The target is a DUF1398 domain-containing protein from Streptococcus iniae.

Target sequence: MFTKDAIITAQEAFGGKNFPQLVKAFIQMGVVSNRLSILDGQASYQAKDGQTISLPTVKVEVVADQIDRQAFLKNLKRHQAGDSDFLAFCKDCAQAGVAYWQVDLVGKTCCYFSKDGRQIYEEAIPV

Starting nanobody, numbered sequentially along the chain: QVQLVESGGGLVQTGDSLRLSCAASGRTISDYDLGWFRQAPGKERELVAAINWSGSSTYYADFAKGRFTISRDNAKNMLYLRMSSLKPEDTAVYYCAALYSWPRPPFFGIYAYWGQGTQVTVSS

The structures here are computed rather than measured, so every effect on binding is a prediction.

Q: How does the binder mutation F108L compare with the starting design, our first reference?

A: It probably matches the reference in predicted binding. In CDR3, F108 packs against the target's F19, L22, F26 and N34. Leucine reaches only F19 and L22 but keeps the backbone hydrogen bond to target Q11, which seems enough in this setting. The reference stays.

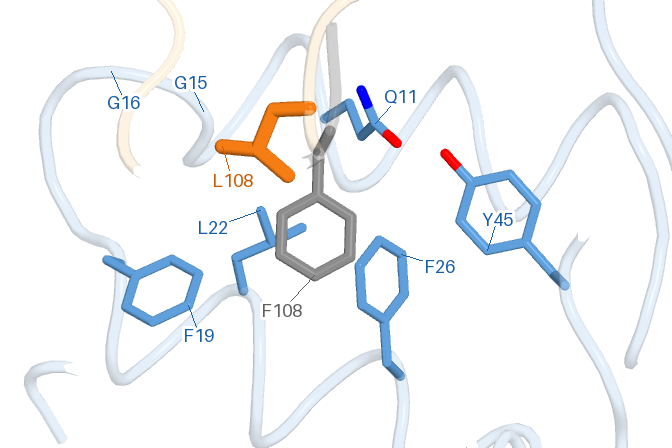
F108L, with the old side chain in gray, the new in orange, and target residues including Q11, F19, L22 and F26 in blue. Throughout, dashed lines are the polar contacts of just the one model drawn; a bond that most other predictions lack is treated as absent in the text.

Q: What does I110V do to affinity for the target?

A: It raises predicted affinity and becomes the reference. Both side chains at this CDR3 position lie against target Q11 and L55, while binder F107 gains a backbone hydrogen bond to target W101. The smaller valine may let the loop settle better, though its own contacts do not explain the gain.

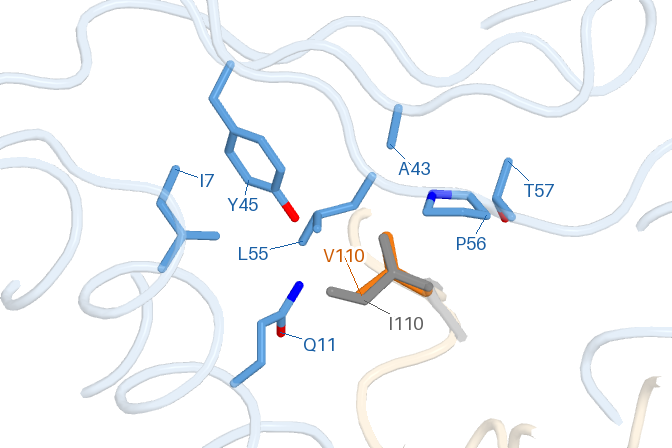
I110V with target Q11, L55 and P56.

Q: Where does the P103R variant stand relative to the reference?

A: Behind it, in the prediction. This CDR3 proline rests on target F86 and makes a backbone hydrogen bond to target H79. Arginine loses both, only grazing the target's H79 and S84. A long, charged side chain seems a poor partner for the F86 ring.

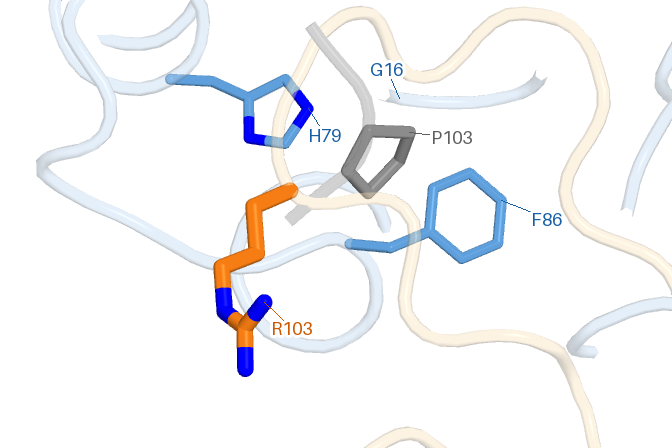
P103R with target G16, H79 and F86.

Q: Does the variant with Y59H, P106L and G109N bind less well than the reference?

A: No, it is predicted to bind about as well, and the reference stays. In CDR2, H59 trades tyrosine's contact with target V60 for L87 and K91, and hydrogen-bonds to the backbone of target K59. In CDR3, L106 keeps target H79 and F86 but loses F89, while N109 adds contact with F86. Gains and losses may cancel.

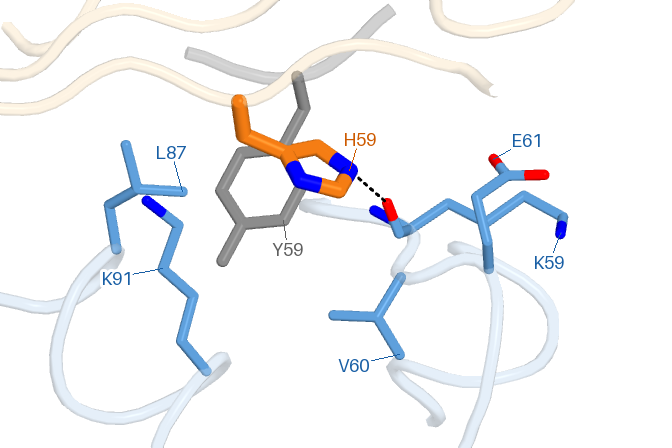
Y59H with target K59, V60, L87 and K91.

Q: Is binding lower or higher after S57K and P105G?

A: Lower, as modelled. In CDR2, serine only brushes target L87 and K91, whereas lysine lies against A88. In CDR3, glycine gives up proline's packing on target F19 and P126 and makes a backbone hydrogen bond to H79. Lost packing and a looser loop could explain the decline, but neither mutation is tested alone.

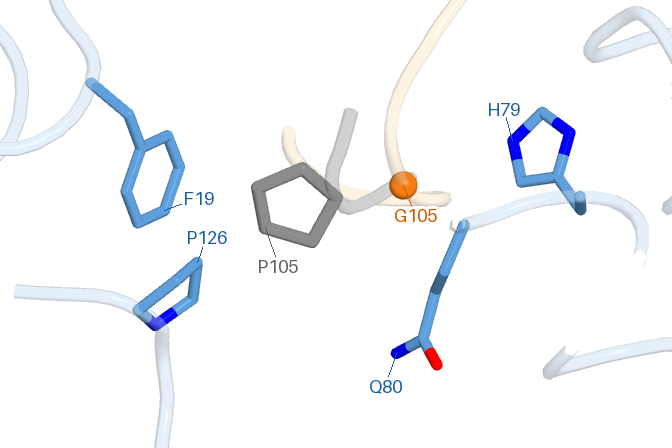
P105G with target F19, H79 and P126.

Q: How do S101M, P106D and Y113N together affect the binder?

A: The variant probably underperforms the reference, by a large predicted margin. All three lie in CDR3. M101 loses serine's backbone hydrogen bond with target F86, and N113 hardly reaches target E12, on which tyrosine rested. D106 leaves the target's H79, F86 and F89 to hydrogen-bond with the G16 backbone. A charge plausibly suits that aromatic patch badly, though the blame cannot be divided.

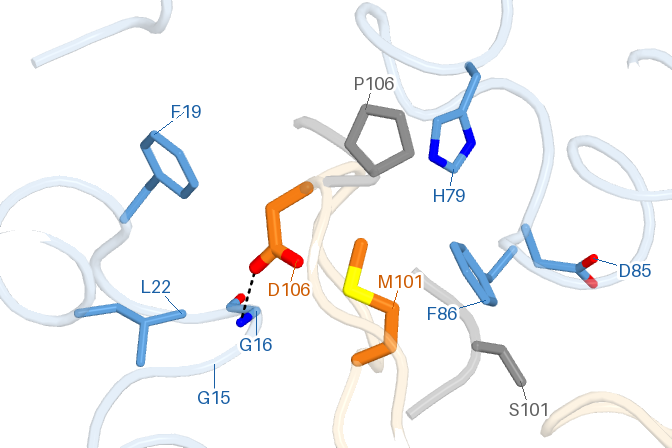
P106D and S101M with target G16, H79 and F86.

Q: What do Y111G and Y113F do to affinity?

A: They lower predicted affinity sharply. In CDR3, Y111 packs on target P56 and T57 and forms a backbone hydrogen bond with P56. Glycine loses all of this, and binder F108 loses its bond to target Q11. Since F113 still rests on target E12, the flexible glycine is the likelier cause, although it is not isolated.

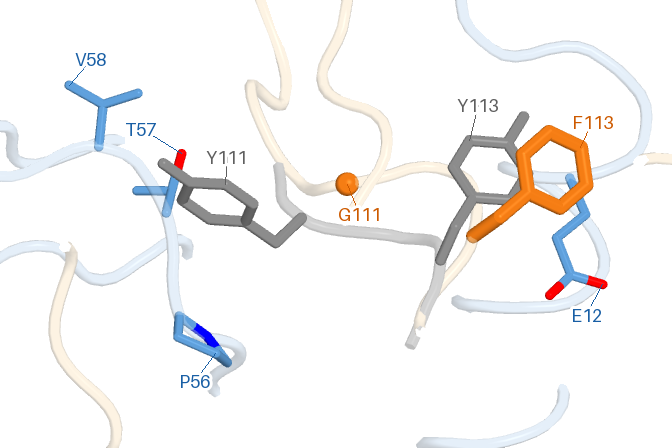
Y111G and Y113F with target E12, P56 and T57.

Q: Where does N52V stand relative to the reference?

A: Far behind in the prediction, with no reliable bound arrangement emerging. In CDR2, N52 hydrogen-bonds to target D85 and lies against L87. Valine's side chain cannot donate that bond, and it branches close to the backbone. The result suggests that this polar contact helps anchor the binder.

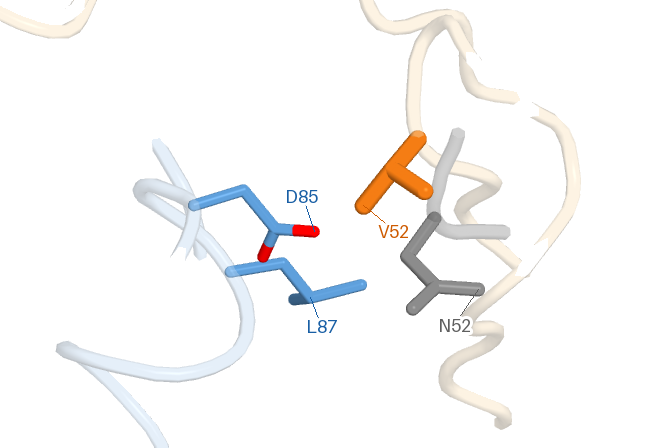
N52V with target D85 and L87.

Q: Does the variant with W102Y and P106S bind less well than the reference?

A: No, predicted binding is about the same, so neither CDR3 mutation is kept. W102 lies on the target's S84 and D85, whereas tyrosine moves to G15 and G16. S106 loses target F89 but stays on H79 and F86, adding a hydrogen bond to H79. The new contacts may offset the old.

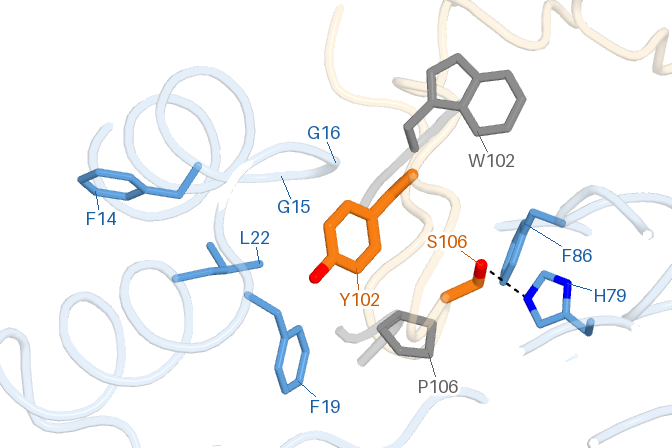
W102Y and P106S with target G15, G16, H79 and F86, the old binder overlaid on the new pose.

Q: Is binding lower or higher after G109E?

A: Predicted binding is lower. Glutamate keeps this CDR3 position's backbone hydrogen bond to target T57 and adds contact with F86, while binder F107 loses its bond to target W101. Neutral asparagine also reached F86 and was tolerated alongside other mutations, so the cost may come from placing a charge beside that ring.

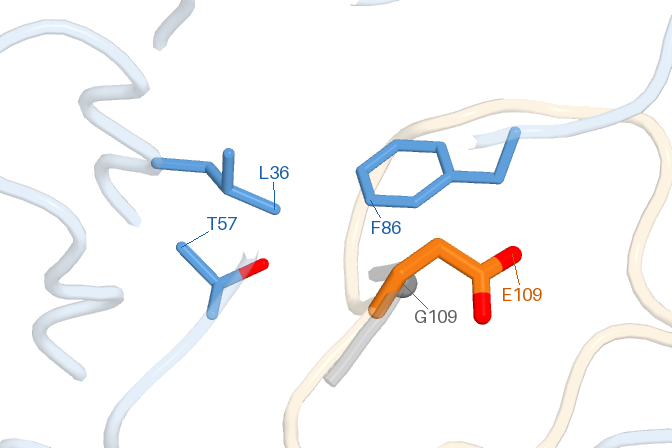
G109E with target L36, T57 and F86.

Q: How does the variant with Y59I, R104Q and Y113L compare with the reference?

A: It probably outperforms it in predicted binding, and all three mutations carry forward. In CDR2, I59 shifts from target V60 to L87 and K91, where an aliphatic side chain could suit leucine and the stem of lysine. In CDR3, Q104 gives up arginine's hydrogen bond to the target Q80 backbone, and L113 keeps contact with target E12. No single mutation can be credited.

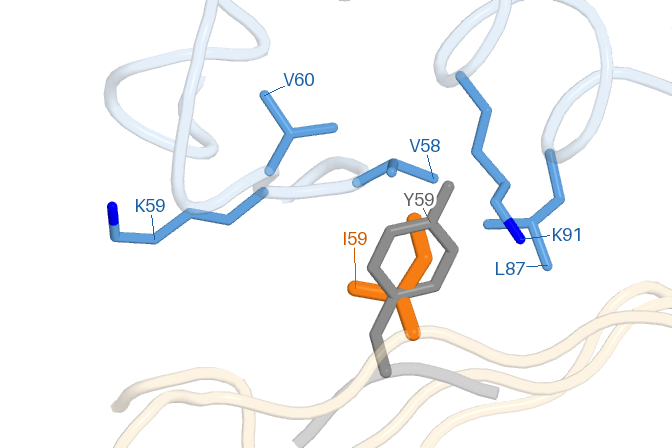
Y59I with target V60, L87 and K91.

Q: What do N52I, L99F and L113Q do to affinity?

A: They lower predicted affinity greatly, and the binder has no dependable placement. In the reference, N52 bonds to target D85, while CDR3 residues L99 and L113 rest on target F86 and E12. Isoleucine, like valine, cannot supply the D85 bond. That may be sufficient explanation, though the other mutations could contribute.

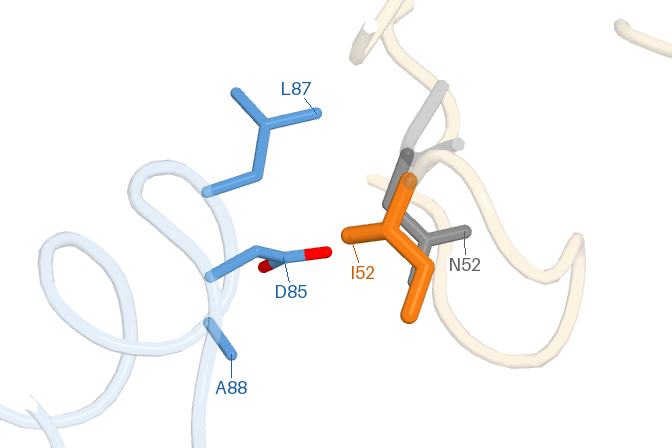
N52I with target D85, L87 and A88.

Q: Where does the variant with P105V, P106I and F108N stand?

A: About level with the reference in the prediction, so it is not adopted. Within CDR3, V105 keeps target F19 but loses P126. I106 moves from the target's L76, H79, F86 and F89 to its C110 and Y112, with a backbone hydrogen bond to its W101. N108 leaves phenylalanine's largely hydrophobic pocket and lies against target Q11. The rearranged loop may compensate for that loss.

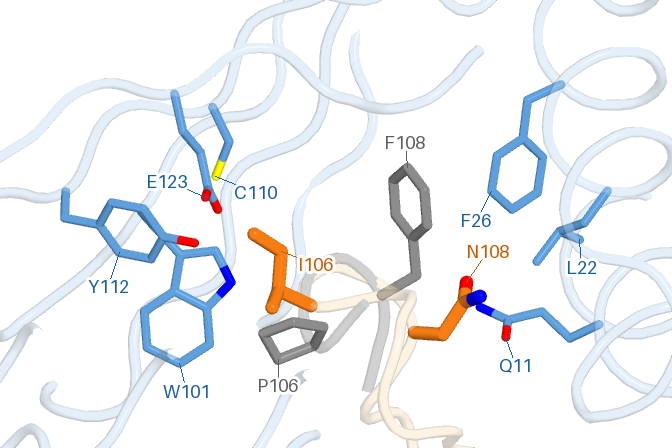
P106I and F108N with target Q11, F26, W101, C110 and Y112.

Q: Does the variant with P103L and A112F bind less well than the reference?

A: No, it is predicted to bind better and becomes the reference. In CDR3, L103 preserves the packing on target F86 that arginine lost and makes a backbone hydrogen bond to target H79. F112 rests on target E12, which alanine scarcely reached. Binder L113 leaves E12, while binder Y100 gains contact with E12 and G15. Fuller coverage of this helix may help, but the mutations are not separated.

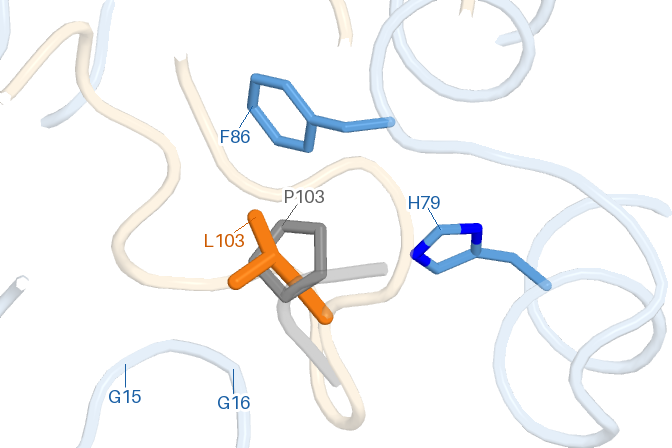
P103L with target G15, G16, H79 and F86.

Q: Is binding lower or higher after F108N alone?

A: Lower, according to the prediction. F108 packs against the target's F19, L22, F26, N34 and V103 and makes a backbone hydrogen bond to Q11. Asparagine loses these and only skims target L36 and W101. A small polar group seems ill suited to the pocket, and its earlier tolerance may have depended on the accompanying loop mutations.

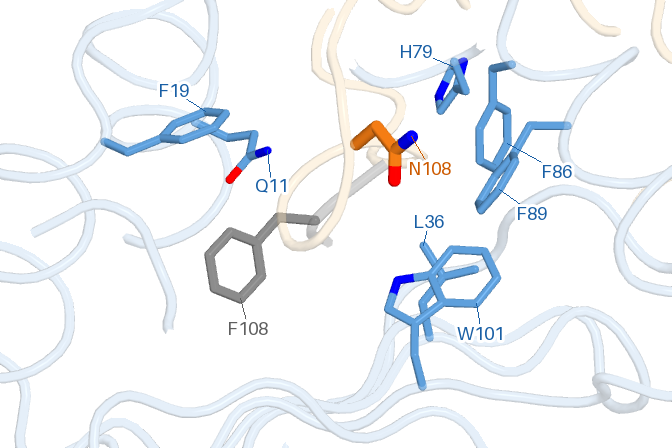
F108N with target Q11, F19, L36 and W101.

Q: How does F108L affect the current reference?

A: The variant probably underperforms it in predicted binding. Leucine again reaches target F19 and L22, but this time the Q11 bond disappears too, as does binder F107's bond to target W101. A mutation that is neutral in the starting design can apparently be costly once the surrounding loop changes.

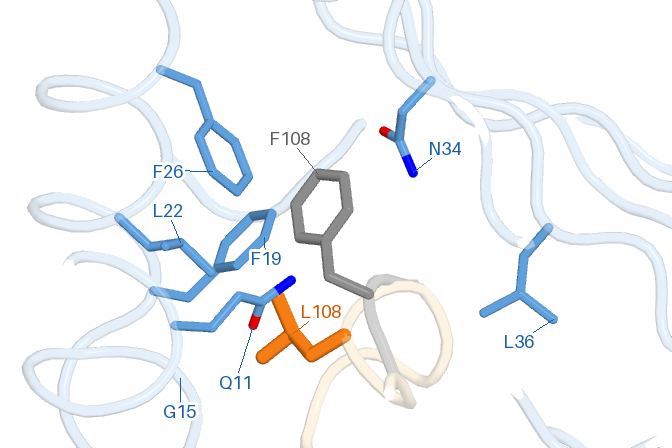
F108L with target Q11, F19, L22, F26 and N34.

The best design carries Y59I, P103L, R104Q, I110V, A112F and Y113L. It is predicted to bind far better than the start, with a confidently modelled interface.

Final sequence: QVQLVESGGGLVQTGDSLRLSCAASGRTISDYDLGWFRQAPGKERELVAAINWSGSSTIYADFAKGRFTISRDNAKNMLYLRMSSLKPEDTAVYYCAALYSWLQPPFFGVYFLWGQGTQVTVSS

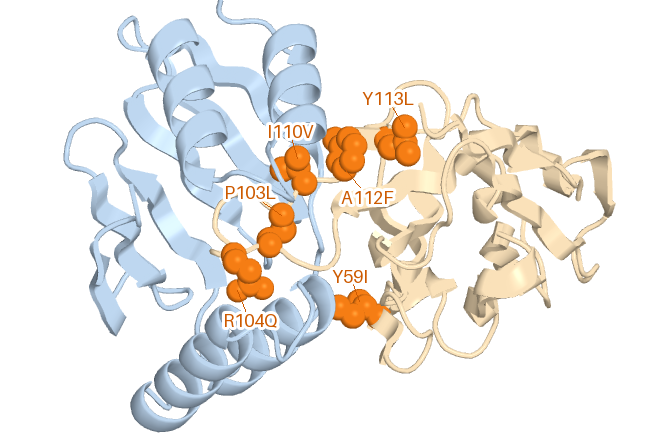
The final complex, with the target in pale blue, the binder in pale orange and the mutated side chains as orange spheres.

Against this target, the predictions favor a largely hydrophobic CDR3 supported by a polar anchor in CDR2. Binder position 52 does best with asparagine bonding to target D85, and position 108 with phenylalanine filling the pocket at target F19, L22 and F26. Binder Y111, against target P56, also appears worth keeping, and valine is preferred to isoleucine at 110. Binder F107 packs on target F19, V103 and I125, but is never varied.

In combination, the predictions also favor an aliphatic residue at binder position 59 near target L87, a nonpolar one at 103 against target F86, and an aromatic one at 112 against target E12. They disfavor branched hydrophobic residues at binder position 52, smaller side chains at 108 in the improved loop, and arginine at 103 or glutamate at 109 near target F86. Aspartate at 106 and glycine at 105 or 111 also look risky, though each is seen only alongside other mutations.